# Side-chain swaps in a nanobody against a tail fiber assembly-like protein

The starting design is a 126-residue nanobody (VHH), modelled with all three CDR loops against a tail fiber assembly-like protein from Enterobacterales. Every structure and outcome here reflects a prediction model's view of the interface, and none is a laboratory measurement.

Target sequence: MKDEAAETAARLREAEGTKSRLLQMASGKIAPLQDAVDLGLATDEEKSQLAEWKKYRVLVNRVDTSTAPKIDWPKKPEQPRTL

Starting design: QVQLVESGGGLVQPGGSLRLSCVASGFTFSTDVEYDMGWFRQAPGKEREGLSRIDPISPSDTSYSDSVKGRFTISRDNAKNTVYLQMNSLKPEDTAVYYCARLPWFATKPSSDFYWGQGTQVTVSS

The two are predicted to dock like this:
């Protein structure tokens, strides 16, 4: 017989780990774009990308992991989905 | 070490259906935030082409090539670390080796740098 409390805790830990990895990924995308802006080297496209990644990071940070495993993760900033 | 193993290929008549499976090891879908899973195929004498891809994190984030849209469905079962391709209304031109791949989410074309399975043969013939 399964331990439902242990399964719930495991799902929550997994969701929290996913959230942390998404935040780290977003921070890694933001850092060089922010450097370009800070140095006055950013193109208009890079400024737009920076805004989109910051928005994404805000949305991921707001995700409520207590709803695991049924979490509606934010979609990454616009990217080619062609093959 | 990442490994992808496809199965479910075979011989089927036109109009038939097949379901392919790809079991992944060496990583876990639920934490694989920078990669998608995808299905590709290669017919004799042709370049490998992309068919479908799925974000293993976001359940609604899928895409399909025009040649298979409406006939093929990609899905996943994260508990089994497995991705599937349901192929309906199969045609002779669907005959190919079908490959599972783990690819960067931003990738737009097949690359030798993706992680590829060994492939499973699908043959659609009377």
């Amino acid at each position: 017989m399964k331990d439902e409390a242990a399964e719930t805790a495991a799902r929550l830990r997994e969701a929290e780990g996913t959230k942390s990895r998404l935040l780290q990924m977003a921070s890694g995308k933001i850092a060089p774009l922010q450097d370009a802006v800070d140095l006055g080297l950013a193109t208009d496209e890079e400024k737009s990308q920076l805004a989109e990644w910051k928005k994404y990071r805000v949305l991921v940070n707001r995700v409520d992991t207590s709803t695991a495993p049924k979490i509606d993760w934010p979609k990454k900033p616009e990217q080619p989905r062609t093959l | 070490q990442v490994q992808l193993v496809e199965s479910g290929g075979g011989l089927v008549q036109p109009g038939g259906s097949l379901r392919l499976s790809c079991v992944a090891s060496g990583f876990t879908f639920s934490t694989d935030v920078e990669y998608d899973m995808g299905w590709f195929r290669q017919a004799p004498g042709k370049e490998r082409e992309g068919l479908s891809r799925i974000d293993p994190i976001s359940p609604s984030d899928t895409s399909y090539s025009d040649s298979v849209k409406g006939r093929f469905t990609i899905s996943r079962d994260n508990a089994k670390n497995t991705v599937y391709l349901q192929m309906n209304s199969l045609k002779p031109e669907d005959t190919a080796v079908y490959y599972c791949a783990r690819l960067p989410w931003f990738a737009t074309k097949p690359s030798s740098d993706f992680y590829w399975g060994q492939g499973t043969q699908v043959t659609v013939s009377s």

Numbering runs sequentially along each chain, without an antibody scheme. In the binder's CDR1, S30 hydrogen-bonds to target E14 and T18, while T31, V33 and E34 lie along the target helix bearing R21, L22 and M25. In CDR2, D55 forms a salt bridge with target K76, and I57 rests against target T18 and W73. In CDR3, W105 meets target W53, K76 and Q79. Binder T108, S63 and P110 touch P80, R81 and L83, respectively, in the target's C-terminal tail.

## 1. L103->Q

Binder L103, in CDR3, has no steady contact with the target. With glutamine there, the design is more likely to bind, by the model, and becomes the running best.

Q103 only grazes target T82, but contacts appear elsewhere: binder F40 meets T82, binder R53 meets target R81, and binder S58 hydrogen-bonds to the backbone of target W73. The benefit may therefore be indirect, arising from how the loops settle.

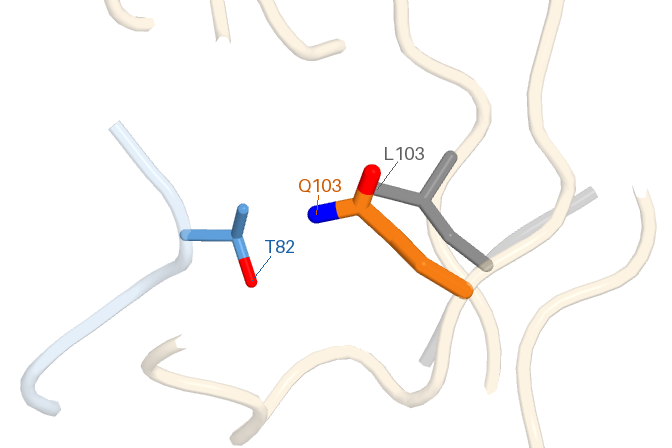
L103->Q beside target T82, with the old side chain in gray, the new one in orange and the target in blue. Only one of the repeated predictions is pictured each time, with dashes for its possible hydrogen bonds; the text goes by what most predictions agree on, which may be fewer bonds.

## 2. T31->D

Binder T31 lies against target R21. Swapping it for aspartate leaves the predicted chance of binding about the same, so threonine stays.

D31 keeps the contact and adds a salt bridge to R21. An exposed charge pair may gain little more than it costs to displace the surrounding water.

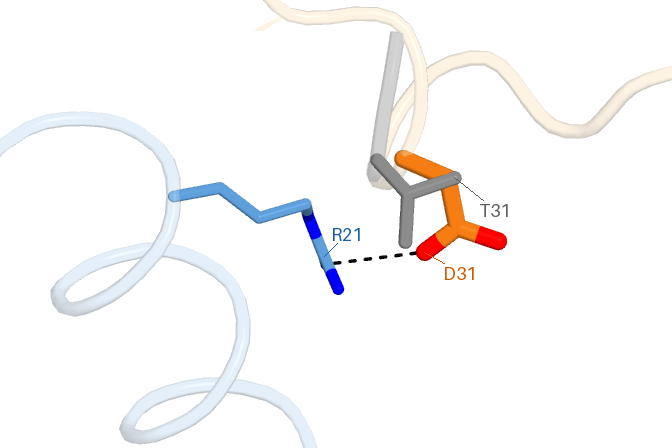
T31->D beside target R21.

## 3. D55->L and A107->E

Binder D55 pairs with target K76, and the backbone of binder A107 hydrogen-bonds to target T82. The model finds the double swap far less likely to bind, and both residues are restored.

No reliable pose emerges. Leucine cannot form the salt bridge, which is a plausible cause, but the glutamate could also contribute.

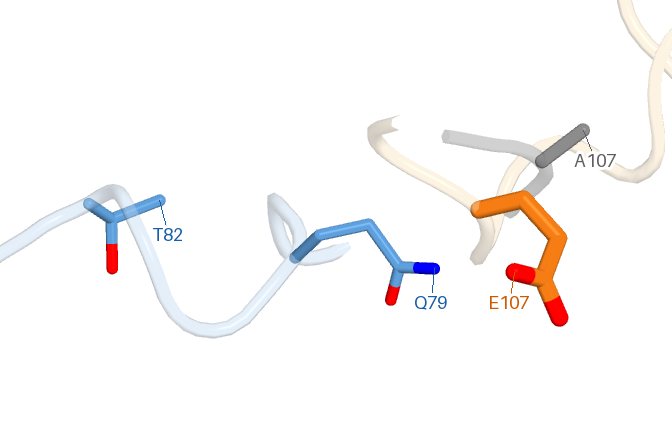
A107->E with target Q79 and T82.

## 4. V33->W

Binder V33 sits against target R21 and L22, and its backbone hydrogen-bonds to target K76. Tryptophan makes binding far less likely in the model, and the running best keeps valine.

The variant cannot be placed on the target with confidence. A site that suits a compact nonpolar side chain probably lacks room for an indole ring.

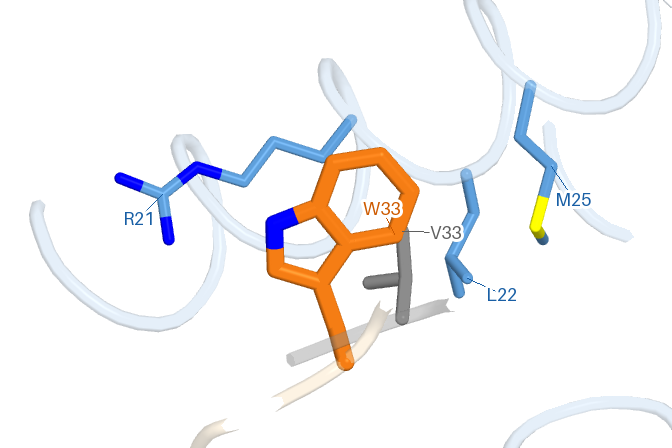
V33->W with target R21, L22 and M25.

## 5. T108->W

Binder T108, in CDR3, touches target P80. The tryptophan variant is about as likely to bind as the running best, by the model, and is not kept.

W108 finds no steady partner, and the pose shifts. Binder W105 gains hydrogen bonds to target P77 and Q79, and binder F106 meets target E78. Meanwhile binder S30 loses its bonds to target E14 and T18, and binder D36 loses its salt bridge to target R81. These gains and losses appear to cancel.

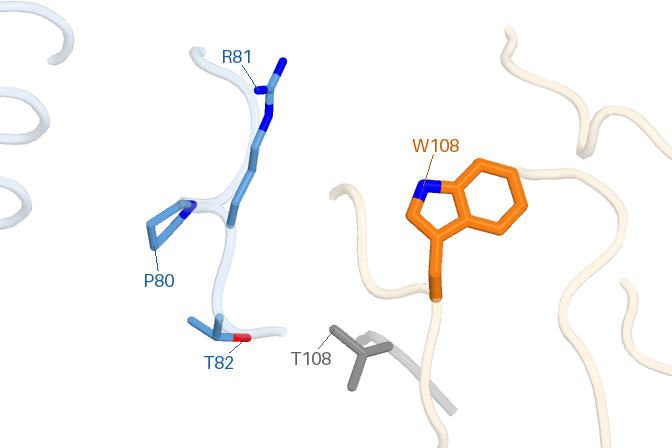
T108->W with target P80, R81 and T82.

## 6. D36->L and T108->V

This step makes two binder positions nonpolar: D36, the CDR1 partner of target R81, and T108, which touches target P80. Predicted binding becomes more likely, and both swaps enter the running best.

L36 only brushes R81, while V108 now lies against it. Binder E34 gains a salt bridge to target K29, although binder F40, W105 and A107 lose contacts with the target's tail. The salt bridge to R81 seems dispensable, but neither swap can be credited alone.

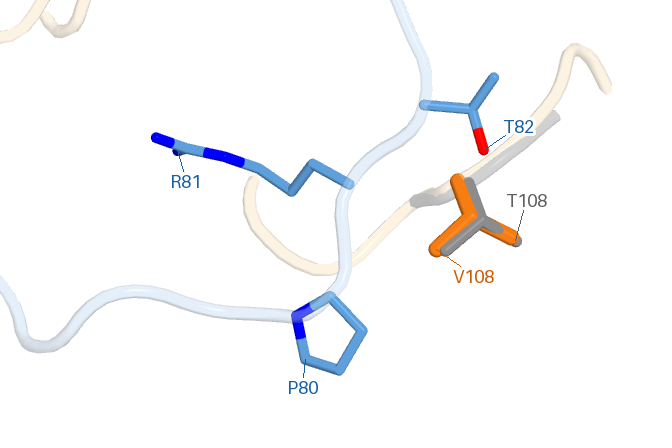
T108->V with target P80, R81 and T82.

## 7. S58->T

Binder S58, in CDR2, hydrogen-bonds to the backbone of target W73. By the model, threonine makes the design more likely to bind, and it is carried forward.

T58 keeps that bond, adds another to the backbone of target P74 and leans on target K75, while binder V108 loosens from target R81. Threonine retains the hydroxyl and adds a methyl group, which probably helps to orient it and improves the fit against this loop.

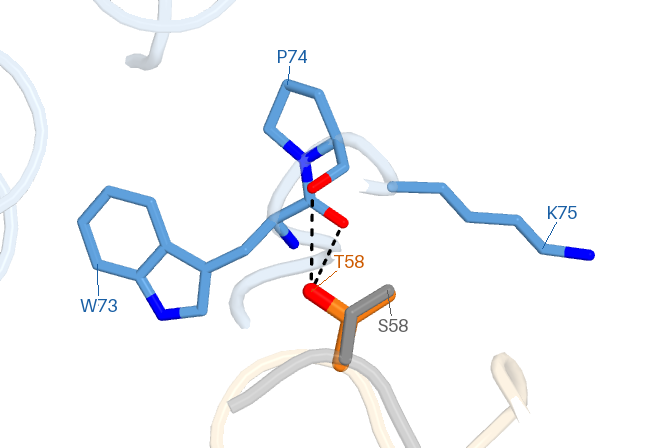
S58->T with target W73, P74 and K75.

## 8. I57->V

Binder I57 rests against target T18 and W73, and valine shortens it by one carbon. The resulting design is far less likely to bind, according to the model, so isoleucine stays.

There is no dependable pose to inspect. The extra carbon may be needed to fill the space between the target's helix and W73, though the contacts alone do not explain so large a drop.

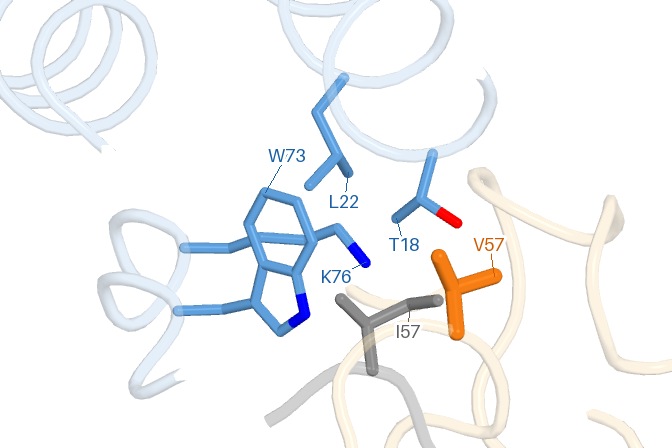
I57->V with target T18, L22, W73 and K76.

## 9. L36->E

Binder L36 has no steady target contact in the running best. Glutamate leaves the design far less likely to bind in the prediction, and leucine is retained.

E36 grazes target R81 without forming a salt bridge. Binder R53 now lies near the like charge of R81, and the backbone of binder W105 gains a hydrogen bond to R81. Binder T31 loses a backbone bond to target R21, and binder T58 parts from target K75. An unpaired acid and repulsion between the arginines may both contribute.

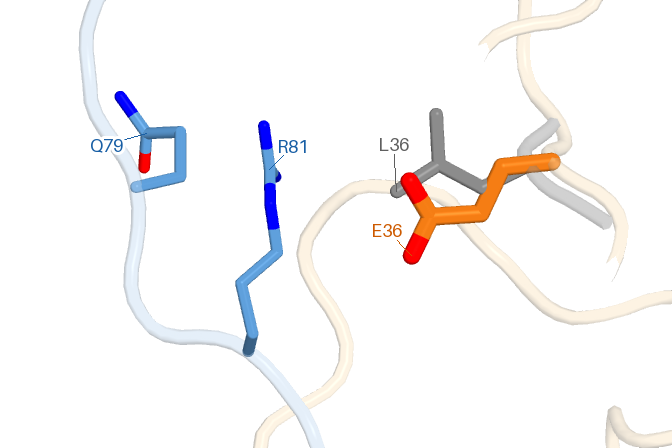
L36->E with target Q79 and R81.

## 10. D55->Y

Here binder D55, the salt-bridge partner of target K76, is swapped alone. The model rates the tyrosine variant far less likely to bind, and it is dropped.

Its placement on the target is uncertain. Tyrosine removes the negative charge and adds bulk, so the result suggests that a small acid suits the site beside K76, consistent with step 3.

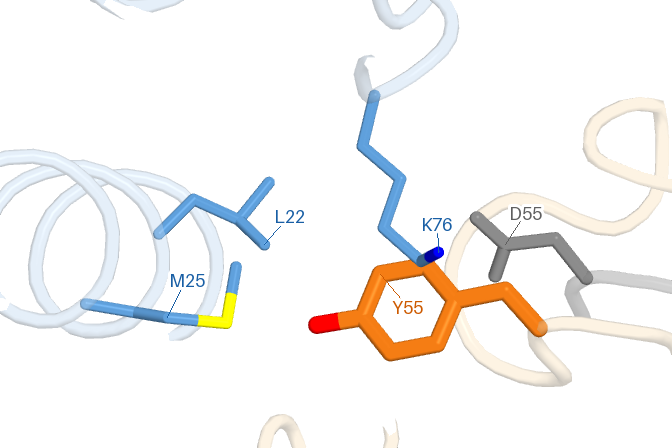
D55->Y with target L22, M25 and K76.

## 11. S30->E and T58->P

Binder S30 hydrogen-bonds to target E14 and T18. Binder T58 bonds to the backbone of target W73 and P74 and touches K75. Together the swaps make predicted binding far less likely, and neither is kept.

E30 retains the backbone bond to T18 but puts a negative charge beside E14. P58, lacking a hydroxyl, makes only glancing contact with W73. Charge repulsion, lost hydrogen bonds or both could account for the decline.

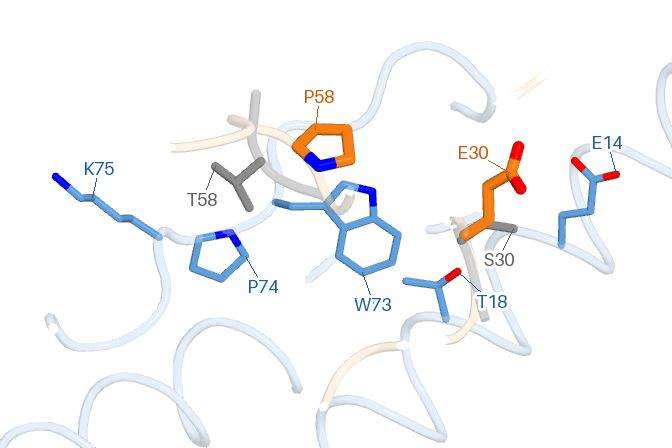
S30->E and T58->P with target E14, T18, W73, P74 and K75.

## 12. T58->F

Phenylalanine replaces binder T58, which holds the target loop from W73 to K75. This design is far less likely to bind, by the model, and the running best stands.

The prediction yields no trustworthy pose. Phenylalanine cannot make the side-chain hydrogen bonds available to serine and threonine, and its ring may crowd the loop.

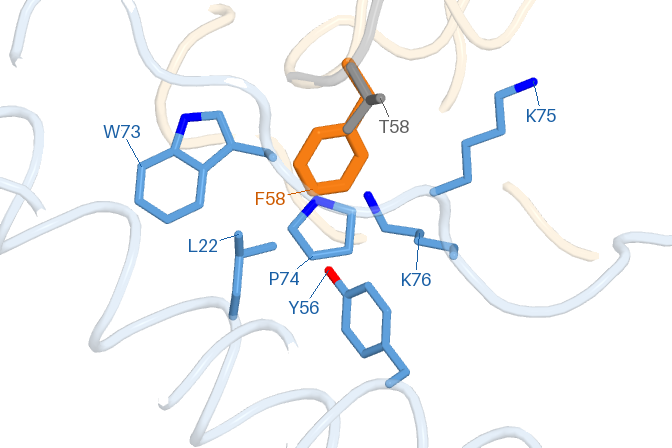
T58->F laid onto the earlier design's pose, with target residues including W73, P74 and K75.

## 13. D61->W

Binder D61, in CDR2, lies against target K75. With tryptophan in its place, the model considers binding far less likely, and aspartate remains.

The new contacts cannot be read with confidence. Although D61 forms no salt bridge, a small acid probably suits the lysine's surroundings better than a large neutral ring.

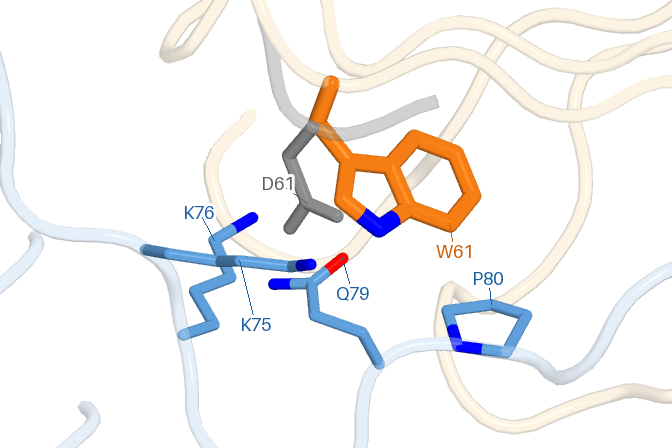
D61->W with target K75, K76, Q79 and P80.

## 14. V33->E

This swap puts a charge at binder V33, which contacts target R21, L22 and K76. The variant is predicted to be far less likely to bind and is set aside.

No convincing pose forms, despite the positive residues nearby. Burying a carboxylate against L22 is probably costly. Together with step 4, this points to a site that needs a side chain both compact and nonpolar.

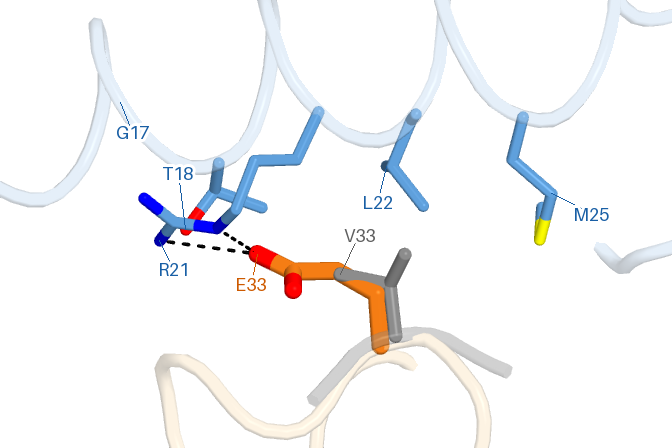
V33->E with target G17, T18, R21, L22 and M25.

## 15. D55->L and V108->L

Binder D55 pairs with target K76, whereas binder V108 only skims target P80, R81 and T82. Leucine at both positions makes the design far less likely to bind, by the model, and both swaps are discarded.

The pose is unresolved. Loss of the aspartate is the likelier cause, given step 10, but an effect of L108 cannot be excluded.

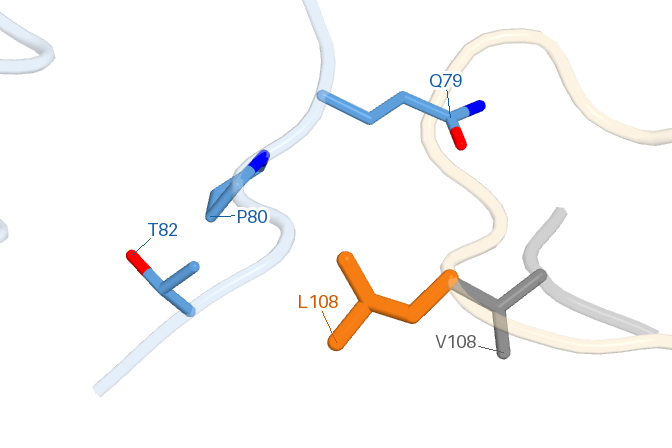
V108->L with target Q79, P80 and T82.

## 16. R53->H and D55->E

Binder R53 lightly touches target R81 and T82, and binder D55 bridges to target K76. The model judges this pair of swaps far less likely to bind, leaving the running best unchanged.

No pose is reliable enough to interpret. Glutamate preserves the charge, so its extra length may misplace the carboxylate, but the histidine could equally be responsible.

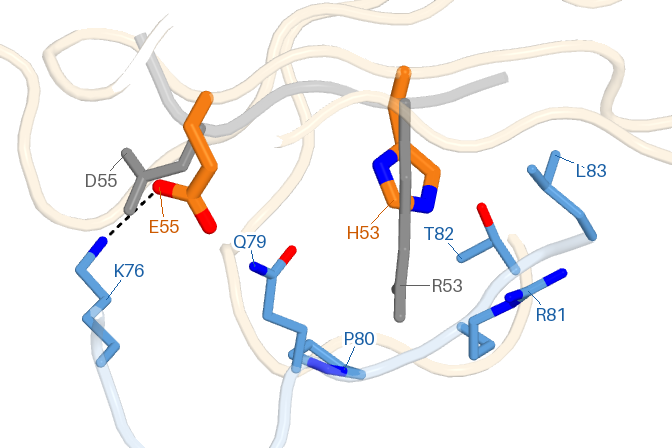
R53->H and D55->E with target K76 and Q79 through L83.

## 17. F106->G

Binder F106, in CDR3, has no steady target contact, and glycine removes its side chain. The design becomes more likely to bind, by the model, and takes over as the running best.

The G106 backbone hydrogen-bonds to target Q79. Neighbouring binder W105 now lies against target P77 and bonds to its backbone, while binder I57 trades target T18 for L22. Glycine's flexibility, or simply the absence of the ring, may let CDR3 settle closer to the target.

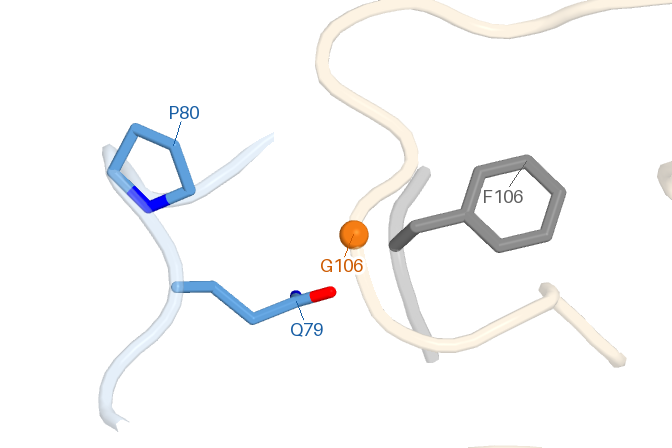
F106->G with target Q79 and P80.

## 18. D55->Y

Tyrosine again replaces binder D55 opposite target K76, now with binder G106 present. Modelled binding is far less likely, and aspartate stays.

As in step 10, the variant has no dependable pose. The added CDR3 contacts apparently cannot make up for exchanging the small acid for a bulky ring.

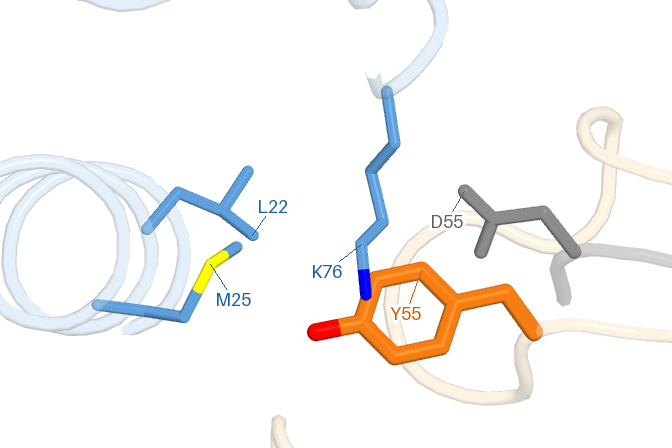
D55->Y with target L22, M25 and K76.

## The best design and what the target favors

The best design comes from step 17 and carries D36->L, S58->T, L103->Q, F106->G and T108->V. By the model, it is far more likely to bind than the starting design, and its interface is predicted with confidence.

Final design: QVQLVESGGGLVQPGGSLRLSCVASGFTFSTDVEYLMGWFRQAPGKEREGLSRIDPITPSDTSYSDSVKGRFTISRDNAKNTVYLQMNSLKPEDTAVYYCARQPWGAVKPSSDFYWGQGTQVTVSS

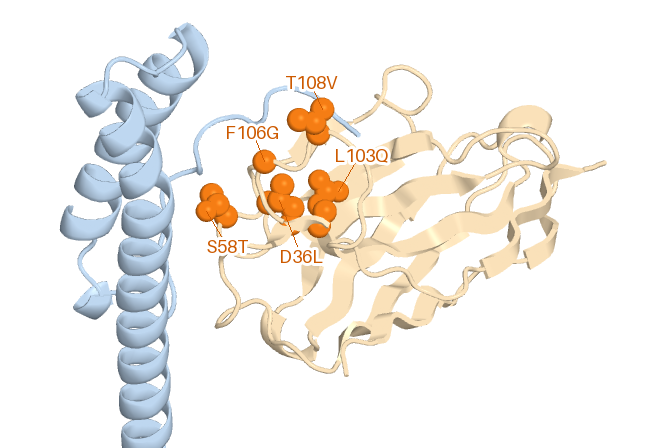
The whole final complex, with the target in pale blue, the binder in pale orange and side chains that differ from the start as orange spheres.

Along the target helix, the predictions favor closely fitted nonpolar side chains: valine at binder position 33 against target R21, L22 and M25, and isoleucine at 57 between target L22 and W73. Along the target loop from W73 to K76, they favor small polar groups: threonine at binder position 58 for the backbone, aspartate at 55 for K76, and aspartate at 61 beside K75.

Binder W105 spans target W53, K76, P77 and Q79, although no swap tests its importance. The model prefers glycine next to it at 106 and glutamine at 103. Leucine at binder position 36 and valine at 108 are favored as a pair, and end up against target Q79 and R81, respectively.

The predictions disfavor aromatic bulk at binder positions 33, 55, 58 and 61, glutamate at 33 or 36, and shortening I57 to valine. An acid facing target E14 and proline at binder position 58 are also suspect, though tested only together. An added salt bridge to target R21 brings no predicted gain, so close fit and hydrogen bonds to the target's loop look more promising than extra charge pairs.